Mutating a nanobody against a Streptomyces DUF1330 protein

The target is a DUF1330 domain-containing protein from Streptomyces sp. GMY02, possibly just one domain of it.

Target sequence: MNAYVIAESRILDSESGALARYVEIALPSISRYDGRVIASGGSPEVAEGHWEPDVTFAVVEFPAMDRAREWYHSGEYAGALEIARTEMNRCLVFSEGYPANI

Starting nanobody, numbered sequentially like the target: QVQLQESGGGLVEAGGSLRLSCLGSGLTLSNYLVGWFRQAPGKEREFVASIRPRTDKTNYADSVKGRFTISRDNAKNTVYLQMSSLKPEDTAVYYCAGFLSVLSLVWGQGTQVTVSS

In silico complex, binder last:
Amino acid sequence: MNAYVIAESRILDSESGALARYVEIALPSISRYDGRVIASGGSPEVAEGHWEPDVTFAVVEFPAMDRAREWYHSGEYAGALEIARTEMNRCLVFSEGYPANI
Amino acid sequence: QVQLQESGGGLVEAGGSLRLSCLGSGLTLSNYLVGWFRQAPGKEREFVASIRPRTDKTNYADSVKGRFTISRDNAKNTVYLQMSSLKPEDTAVYYCAGFLSVLSLVWGQGTQVTVSS
């Protein structure tokens, strides 16, 4: 069963140099754990409800929940996680996939 | 297709000025955090300046504060780096970067700036 990492992030008032370092670490680490970025864009179009104006989101698919957890706690991701903790206001969750035949 | 194209690099004497341009294709640059970075031979790529979407709040590396200005022209879908009081240590390939999201970073091909003493 595929698993999904879903994140919403606000980049704090820090140098964009930190964000570049984050991406340079995070993307290879995702690929190393067989993850695939399936949605990553600017501000979403709000159809109803409230969404903070400067919040971005990402959806990353992994082949299994355990694989997503391994990635998140990995040495490969650790440098990016440290940057996220200090340079972002982020909510990151894991979710199981929905069955494919619907 | 999303692309960034830098231009305006060249050879300039120390103390001189140069303006770099970053033209966006396939995206509206005013909606994104845009940054300038530079890389001298044998060195790590380093942050130079950035401009935030909508508010146009800017940020600069300490080494360029007071000498460089980043700006945006929305009608031309272009971000500029105005460089003044150039020094030989500013010699590098300058790259424009668009931060489409926290996991989506687009780089231009770079433009060479060479500052002669």

All structures and outcomes here are computed, and no affinity is measured.

The first variant mutates the nanobody's asparagine 59 to leucine in CDR2, and it ranks about the same as the start. A polar amide becomes a hydrophobic branch, but neither design has a reliably placed complex, so there are no contacts to compare. The start remains the running best.

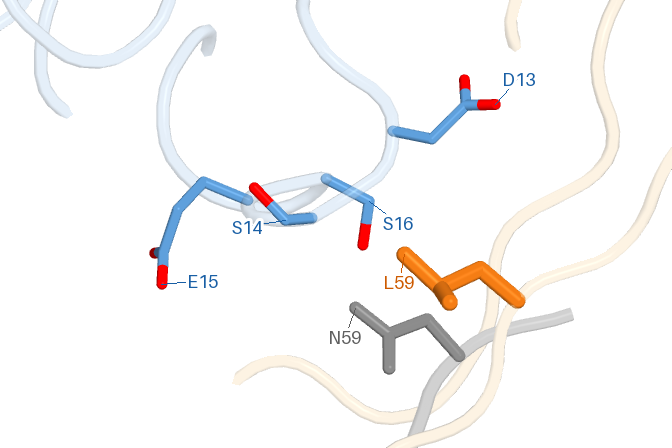
Asparagine 59 to leucine, with the old side chain in gray, the new one in orange and target residues Asp13 to Ser16 in blue. Throughout, dashed lines are the polar contacts of just the one model drawn; the text goes by what most predictions agree on, which may be fewer bonds.

Serine 50 to aspartate in CDR2, together with leucine 105 to lysine in CDR3, ranks worse. Both introduce a charge, which is costly to bury without a partner, but the docking is too uncertain to blame either.

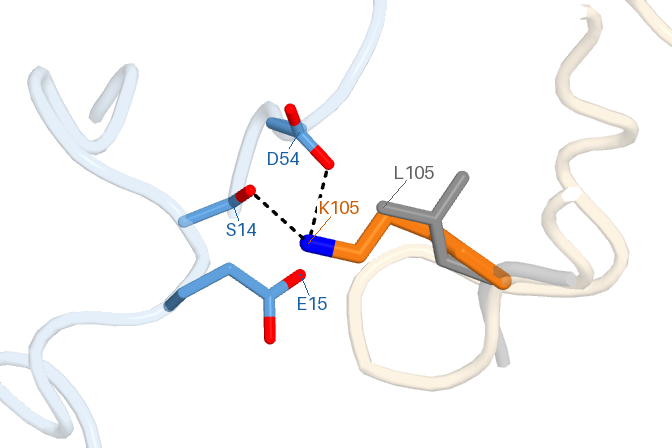
Leucine 105 to lysine with target Ser14, Glu15 and Asp54, the old binder overlaid on the new pose.

With arginine 54 to histidine in CDR2 and serine 101 to glutamate in CDR3, computed binding goes down. The pair makes the nanobody more negative, which might suit this acidic target poorly, though no dependable pose supports that idea.

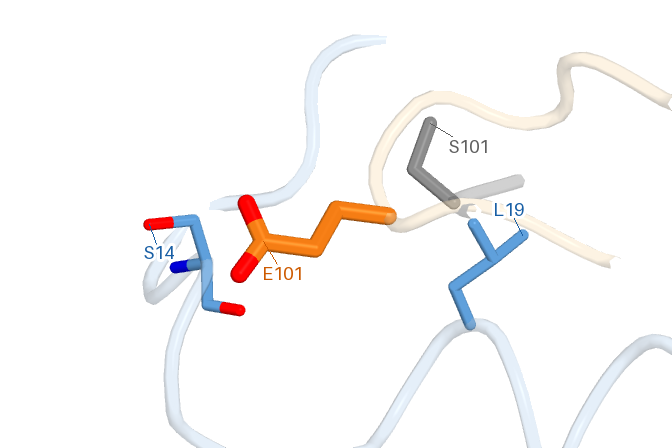
Serine 101 to glutamate with target Ser14 and Leu19, the old binder superimposed on the new pose.

Two CDR2 mutations, arginine 54 to aspartate and asparagine 59 to methionine, are predicted to be damaging. One reverses a charge and the other adds a flexible hydrophobic chain. Their effects cannot be separated, and the binding geometry stays unresolved.

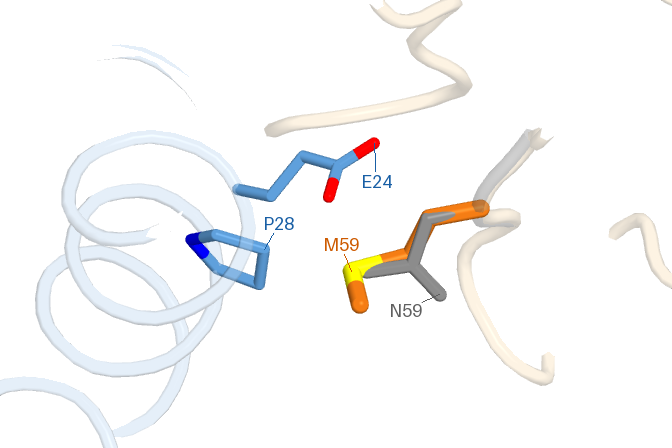
Asparagine 59 to methionine with target Glu24 and Pro28, the old binder overlaid on the new pose.

Arginine 52 to glycine in CDR2 plus phenylalanine 99 to alanine in CDR3 ranks worse. Stripping two large side chains leaves less to pair and pack with, although the model offers no trustworthy contacts to check.

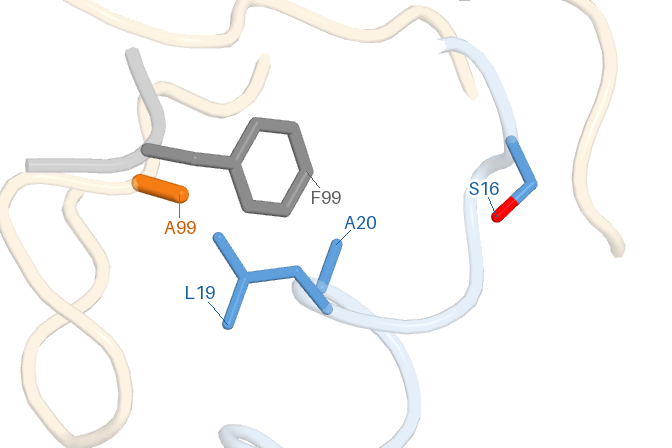
Phenylalanine 99 to alanine, shown with target Ser16, Leu19 and Ala20.

Within CDR3, leucine 100 to threonine and serine 101 to isoleucine lower computed binding. The polar and hydrophobic side chains effectively trade places, and both new residues branch close to the backbone. The nanobody's placement remains in doubt.

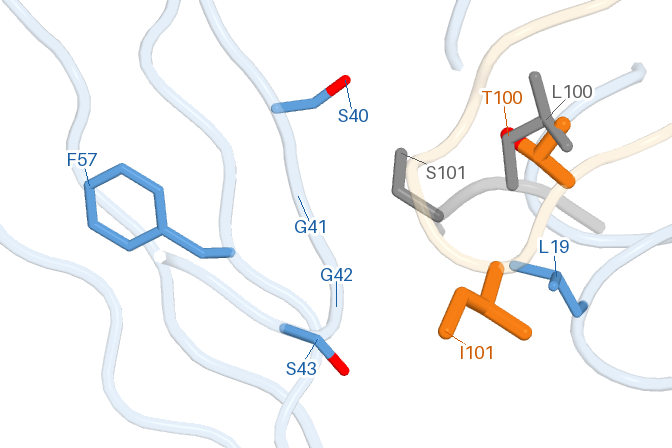
Leucine 100 to threonine and serine 101 to isoleucine, with target Leu19, Ser40 to Ser43 and Phe57.

Serine 101 to proline, on its own, ranks worse. Proline removes both a hydroxyl and a backbone hydrogen-bond donor while stiffening CDR3. Any of these could matter, but there is no firm pose to say which.

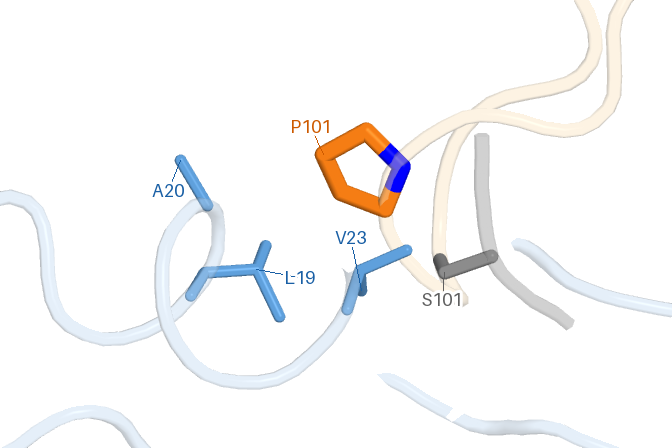
Serine 101 to proline with target Leu19, Ala20 and Val23, the old binder superimposed on the new pose.

Serine 50 to leucine in CDR2 with valine 102 to alanine in CDR3 is predicted to be damaging. Hydrophobic bulk is added to one loop and taken from the other, with no credible interface emerging. The start is still the running best.

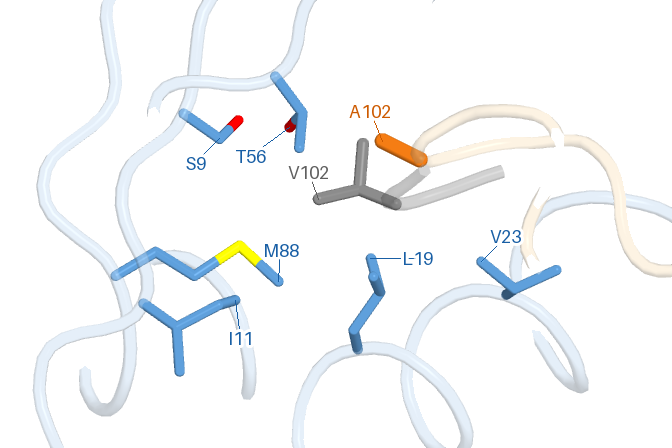
Valine 102 to alanine, shown with target residues including Ile11, Leu19 and Met88.

Glycine 35 to asparagine, at the end of CDR1, ranks far better. The nanobody now takes up a well-defined pose, in which its Asn35 hydrogen-bonds to the backbone of target Ser16. Glycine has no side chain to offer, so the new amide plausibly helps anchor this target loop, and it may also steady the nanobody's own loops. This variant becomes the running best.

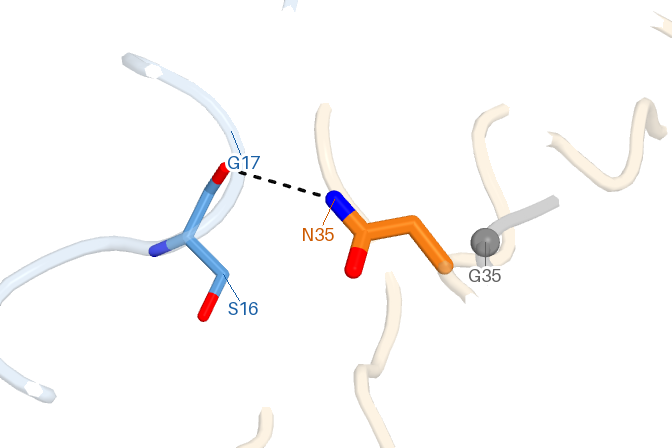
Glycine 35 to asparagine, shown with target Ser16 and Gly17.

On that background, asparagine 59 to leucine in CDR2 and phenylalanine 99 to histidine in CDR3 raise computed binding. The nanobody's Asn59 hydrogen-bonds to the backbone of target Asp13, whereas Leu59 rests against target Ser14 and Ser16. Its Phe99 touches target Leu19 and Ala20, while the smaller, more polar His99 keeps only Leu19.

The rest of the interface shifts too. The nanobody's Arg52 gains a hydrogen bond to the backbone of target Leu12, and its Trp107 reaches target Ala20. Meanwhile its Leu100 loses a backbone hydrogen bond to target Gly42, and its Ser101 and Leu103 stop packing against target Ser40 and Ile30, respectively. The gain may reflect a better seating on the target loop around Ser16. Leu59 alone made no clear difference earlier, but that was without Asn35, so neither mutation can take the credit. Both are carried forward.

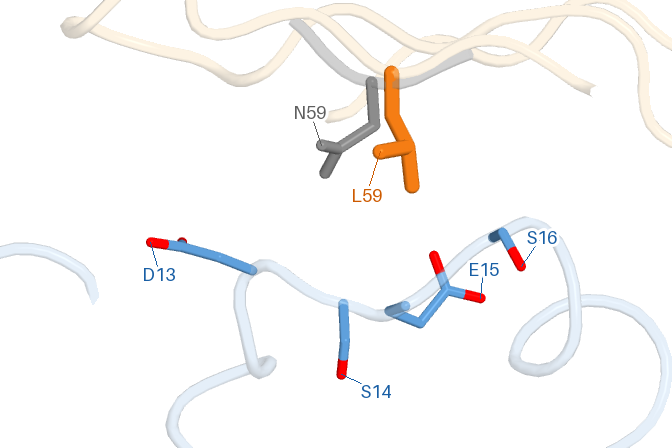
Asparagine 59 to leucine, shown with target Asp13, Ser14, Glu15 and Ser16.

Leucine 33 to asparagine in CDR1 with leucine 100 to aspartate in CDR3 ranks far worse. In the running best, Leu33 grazes target Ile11, Glu15 and Leu19, and Leu100 lies against target Gly41 and Gly42. After the mutations, the complex can no longer be placed reliably. Burying polar groups may be the problem, especially a carboxylate against glycines that offer no countercharge, but either mutation could be responsible.

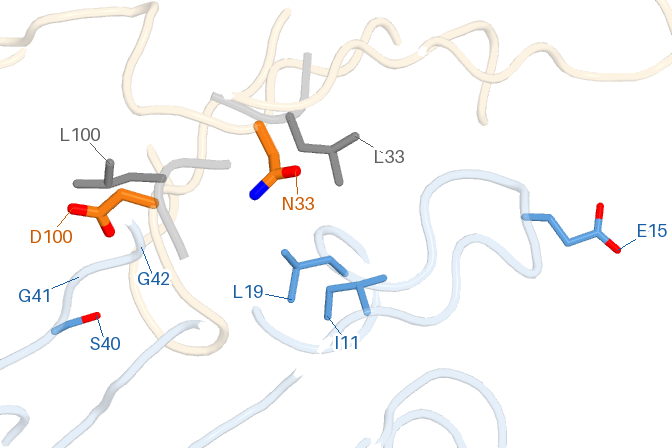
Leucine 33 to asparagine and leucine 100 to aspartate, with target Ile11, Glu15, Leu19 and Ser40 to Gly42.

Computed binding goes down with serine 101 to histidine in CDR3. The nanobody's Ser101 hydrogen-bonds to target Ser40 and packs against Gly41 and Thr56. Histidine keeps all of this and adds packing on Ser40. Elsewhere, the nanobody's His99 picks up target Ala20 as its Trp107 lets go, and its Leu103 reaches target Leu27 and Ile30. These contacts do not explain the drop. Since every variant replacing Ser101 ranks worse, the site may simply suit a small hydroxyl side chain.

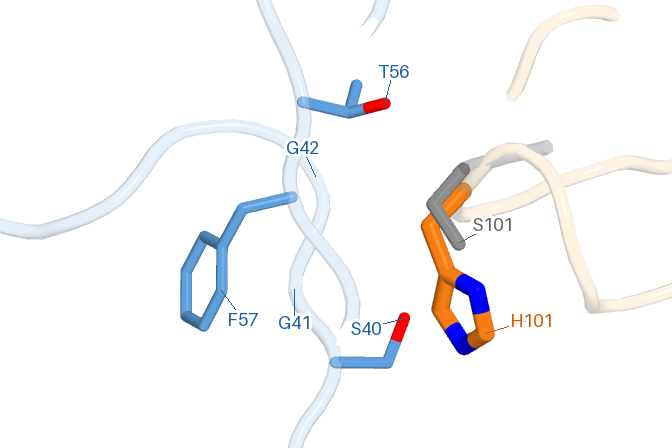
Serine 101 to histidine, shown with target Ser40 to Gly42, Thr56 and Phe57.

Lysine 57 to glutamate in CDR2 plus histidine 99 to tyrosine in CDR3 is predicted to be severely damaging. Beforehand, the nanobody's Lys57 packs against target Asp13 and forms a salt bridge with it, while its His99 touches target Leu19. Afterward, no dependable pose remains. Glutamate would turn that attraction into repulsion, a likely cause, though crowding by the larger tyrosine cannot be excluded.

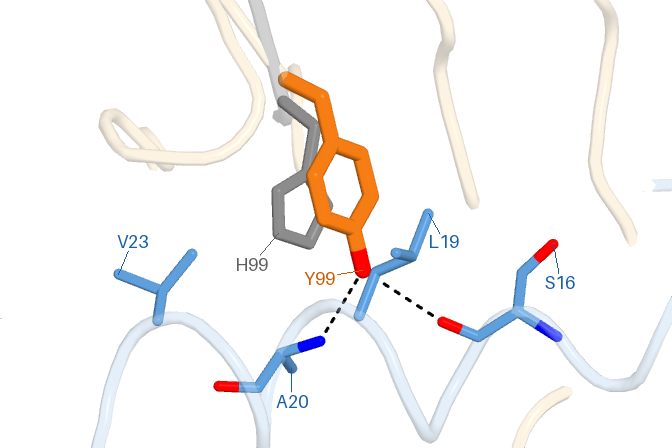
Histidine 99 to tyrosine, shown with target Ser16, Leu19, Ala20 and Val23.

Asparagine 31 to arginine in CDR1 is predicted to be tolerated, ranking about level with the running best. Asn31 has no consistent target contact, but the longer arginine hydrogen-bonds to the backbone of target Ser43. The nanobody's Leu100 also regains its backbone bond to target Gly42, and its Leu103 meets target Leu27. The extra contacts bring no clear benefit, perhaps because bonds at the rim compete with water. The running best is unchanged.

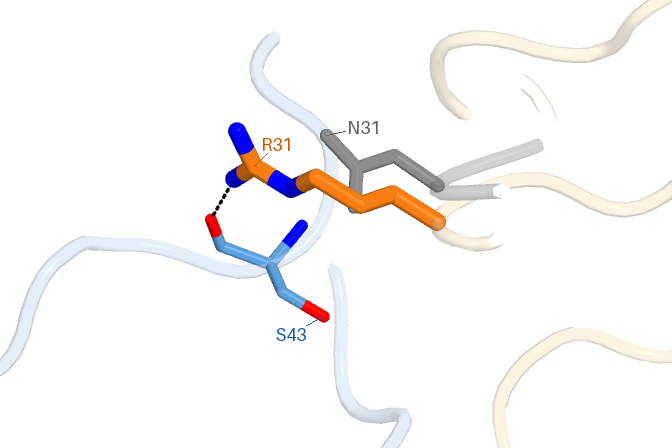
Asparagine 31 to arginine, shown with target Ser43.

Valine 102 to proline in CDR3 sends computed binding sharply down. The nanobody's Val102 nestles against the hydrophobic target residues Ile11 and Met88, whereas the proline variant has no settled pose. Proline probably fills that spot poorly or bends the loop away from it. The earlier variant carrying alanine here also ranked worse, albeit with a second mutation.

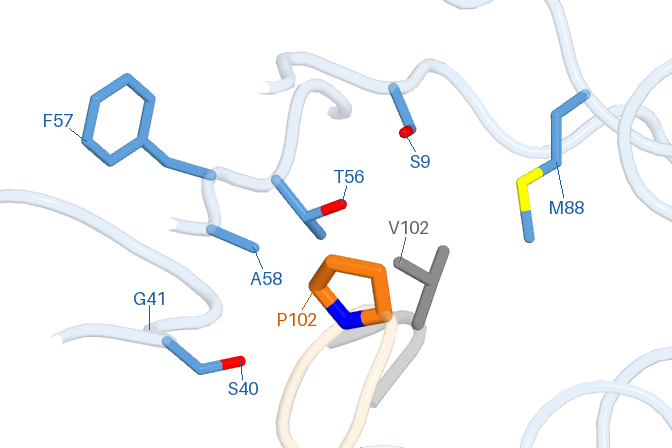
Valine 102 to proline, with target residues including Ser9, Thr56, Ala58 and Met88.

Asparagine 31 to arginine combined with tyrosine 32 to leucine, both in CDR1, ranks better. Arg31 now only brushes target Ser43, neither tyrosine nor leucine at position 32 makes steady target contact, and the nanobody's Leu103 gains packing on target Leu27. Because Arg31 alone was neutral, the comparison points to Leu32, at least alongside the arginine. Direct contacts do not explain this, though an effect on loop shape is possible. Both mutations are kept.

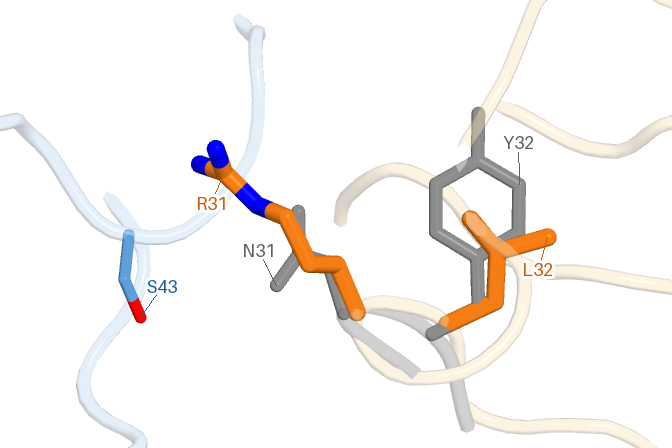
Asparagine 31 to arginine and tyrosine 32 to leucine, shown with target Ser43.

That variant is the best overall. It carries Arg31, Leu32, Asn35, Leu59 and His99, ranks far above the start and has a confidently predicted interface.

Final nanobody: QVQLQESGGGLVEAGGSLRLSCLGSGLTLSRLLVNWFRQAPGKEREFVASIRPRTDKTLYADSVKGRFTISRDNAKNTVYLQMSSLKPEDTAVYYCAGHLSVLSLVWGQGTQVTVSS

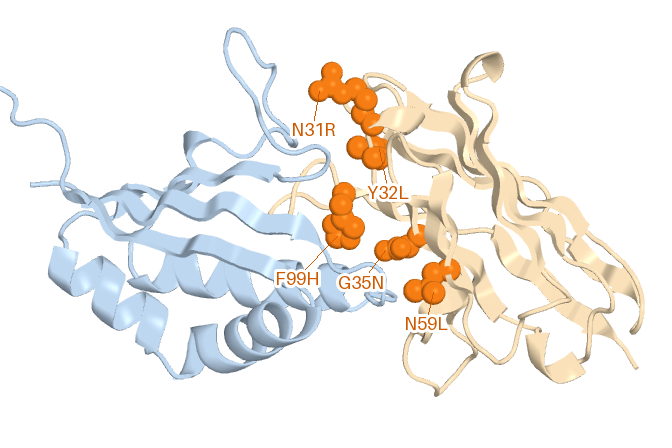
The whole final complex, with the target in pale blue, the nanobody in pale orange and side chains that differ from the start as orange spheres.

The predictions favor a binder that covers the target's hydrophobic patch with CDR3. The nanobody's Val102 packs against target Ile11, Leu19 and Met88, its Leu103 against Leu27 and Val37, its Leu105 against Ala20 and Val23, and its His99 against Leu19. Alongside, the target's Ser40 to Gly42 loop suits close hydrogen bonding, supplied by the nanobody's small Ser101 and the backbone of its Leu100.

Positive side chains are favored opposite the target's acids. The nanobody's Arg52 and Lys57 form salt bridges with target Asp13, with Arg52 also bonding to the backbone of Ile11 and Leu12, and framework Arg45 pairs with target Glu24. The nanobody's Phe37, Phe47 and Leu59 provide hydrophobic cover over the target's Ser16, Gly17 and Ala20. Asparagine at nanobody position 35 gives the big single-mutation gain, although its bond to target Ser16 is not among the final model's main contacts.

The predictions argue against proline at nanobody positions 101 and 102 and against a bulkier residue at 101. Less certainly, since these come from paired mutations, they disfavor acids at 57 and 100. Extra contacts alone do not reliably raise computed binding.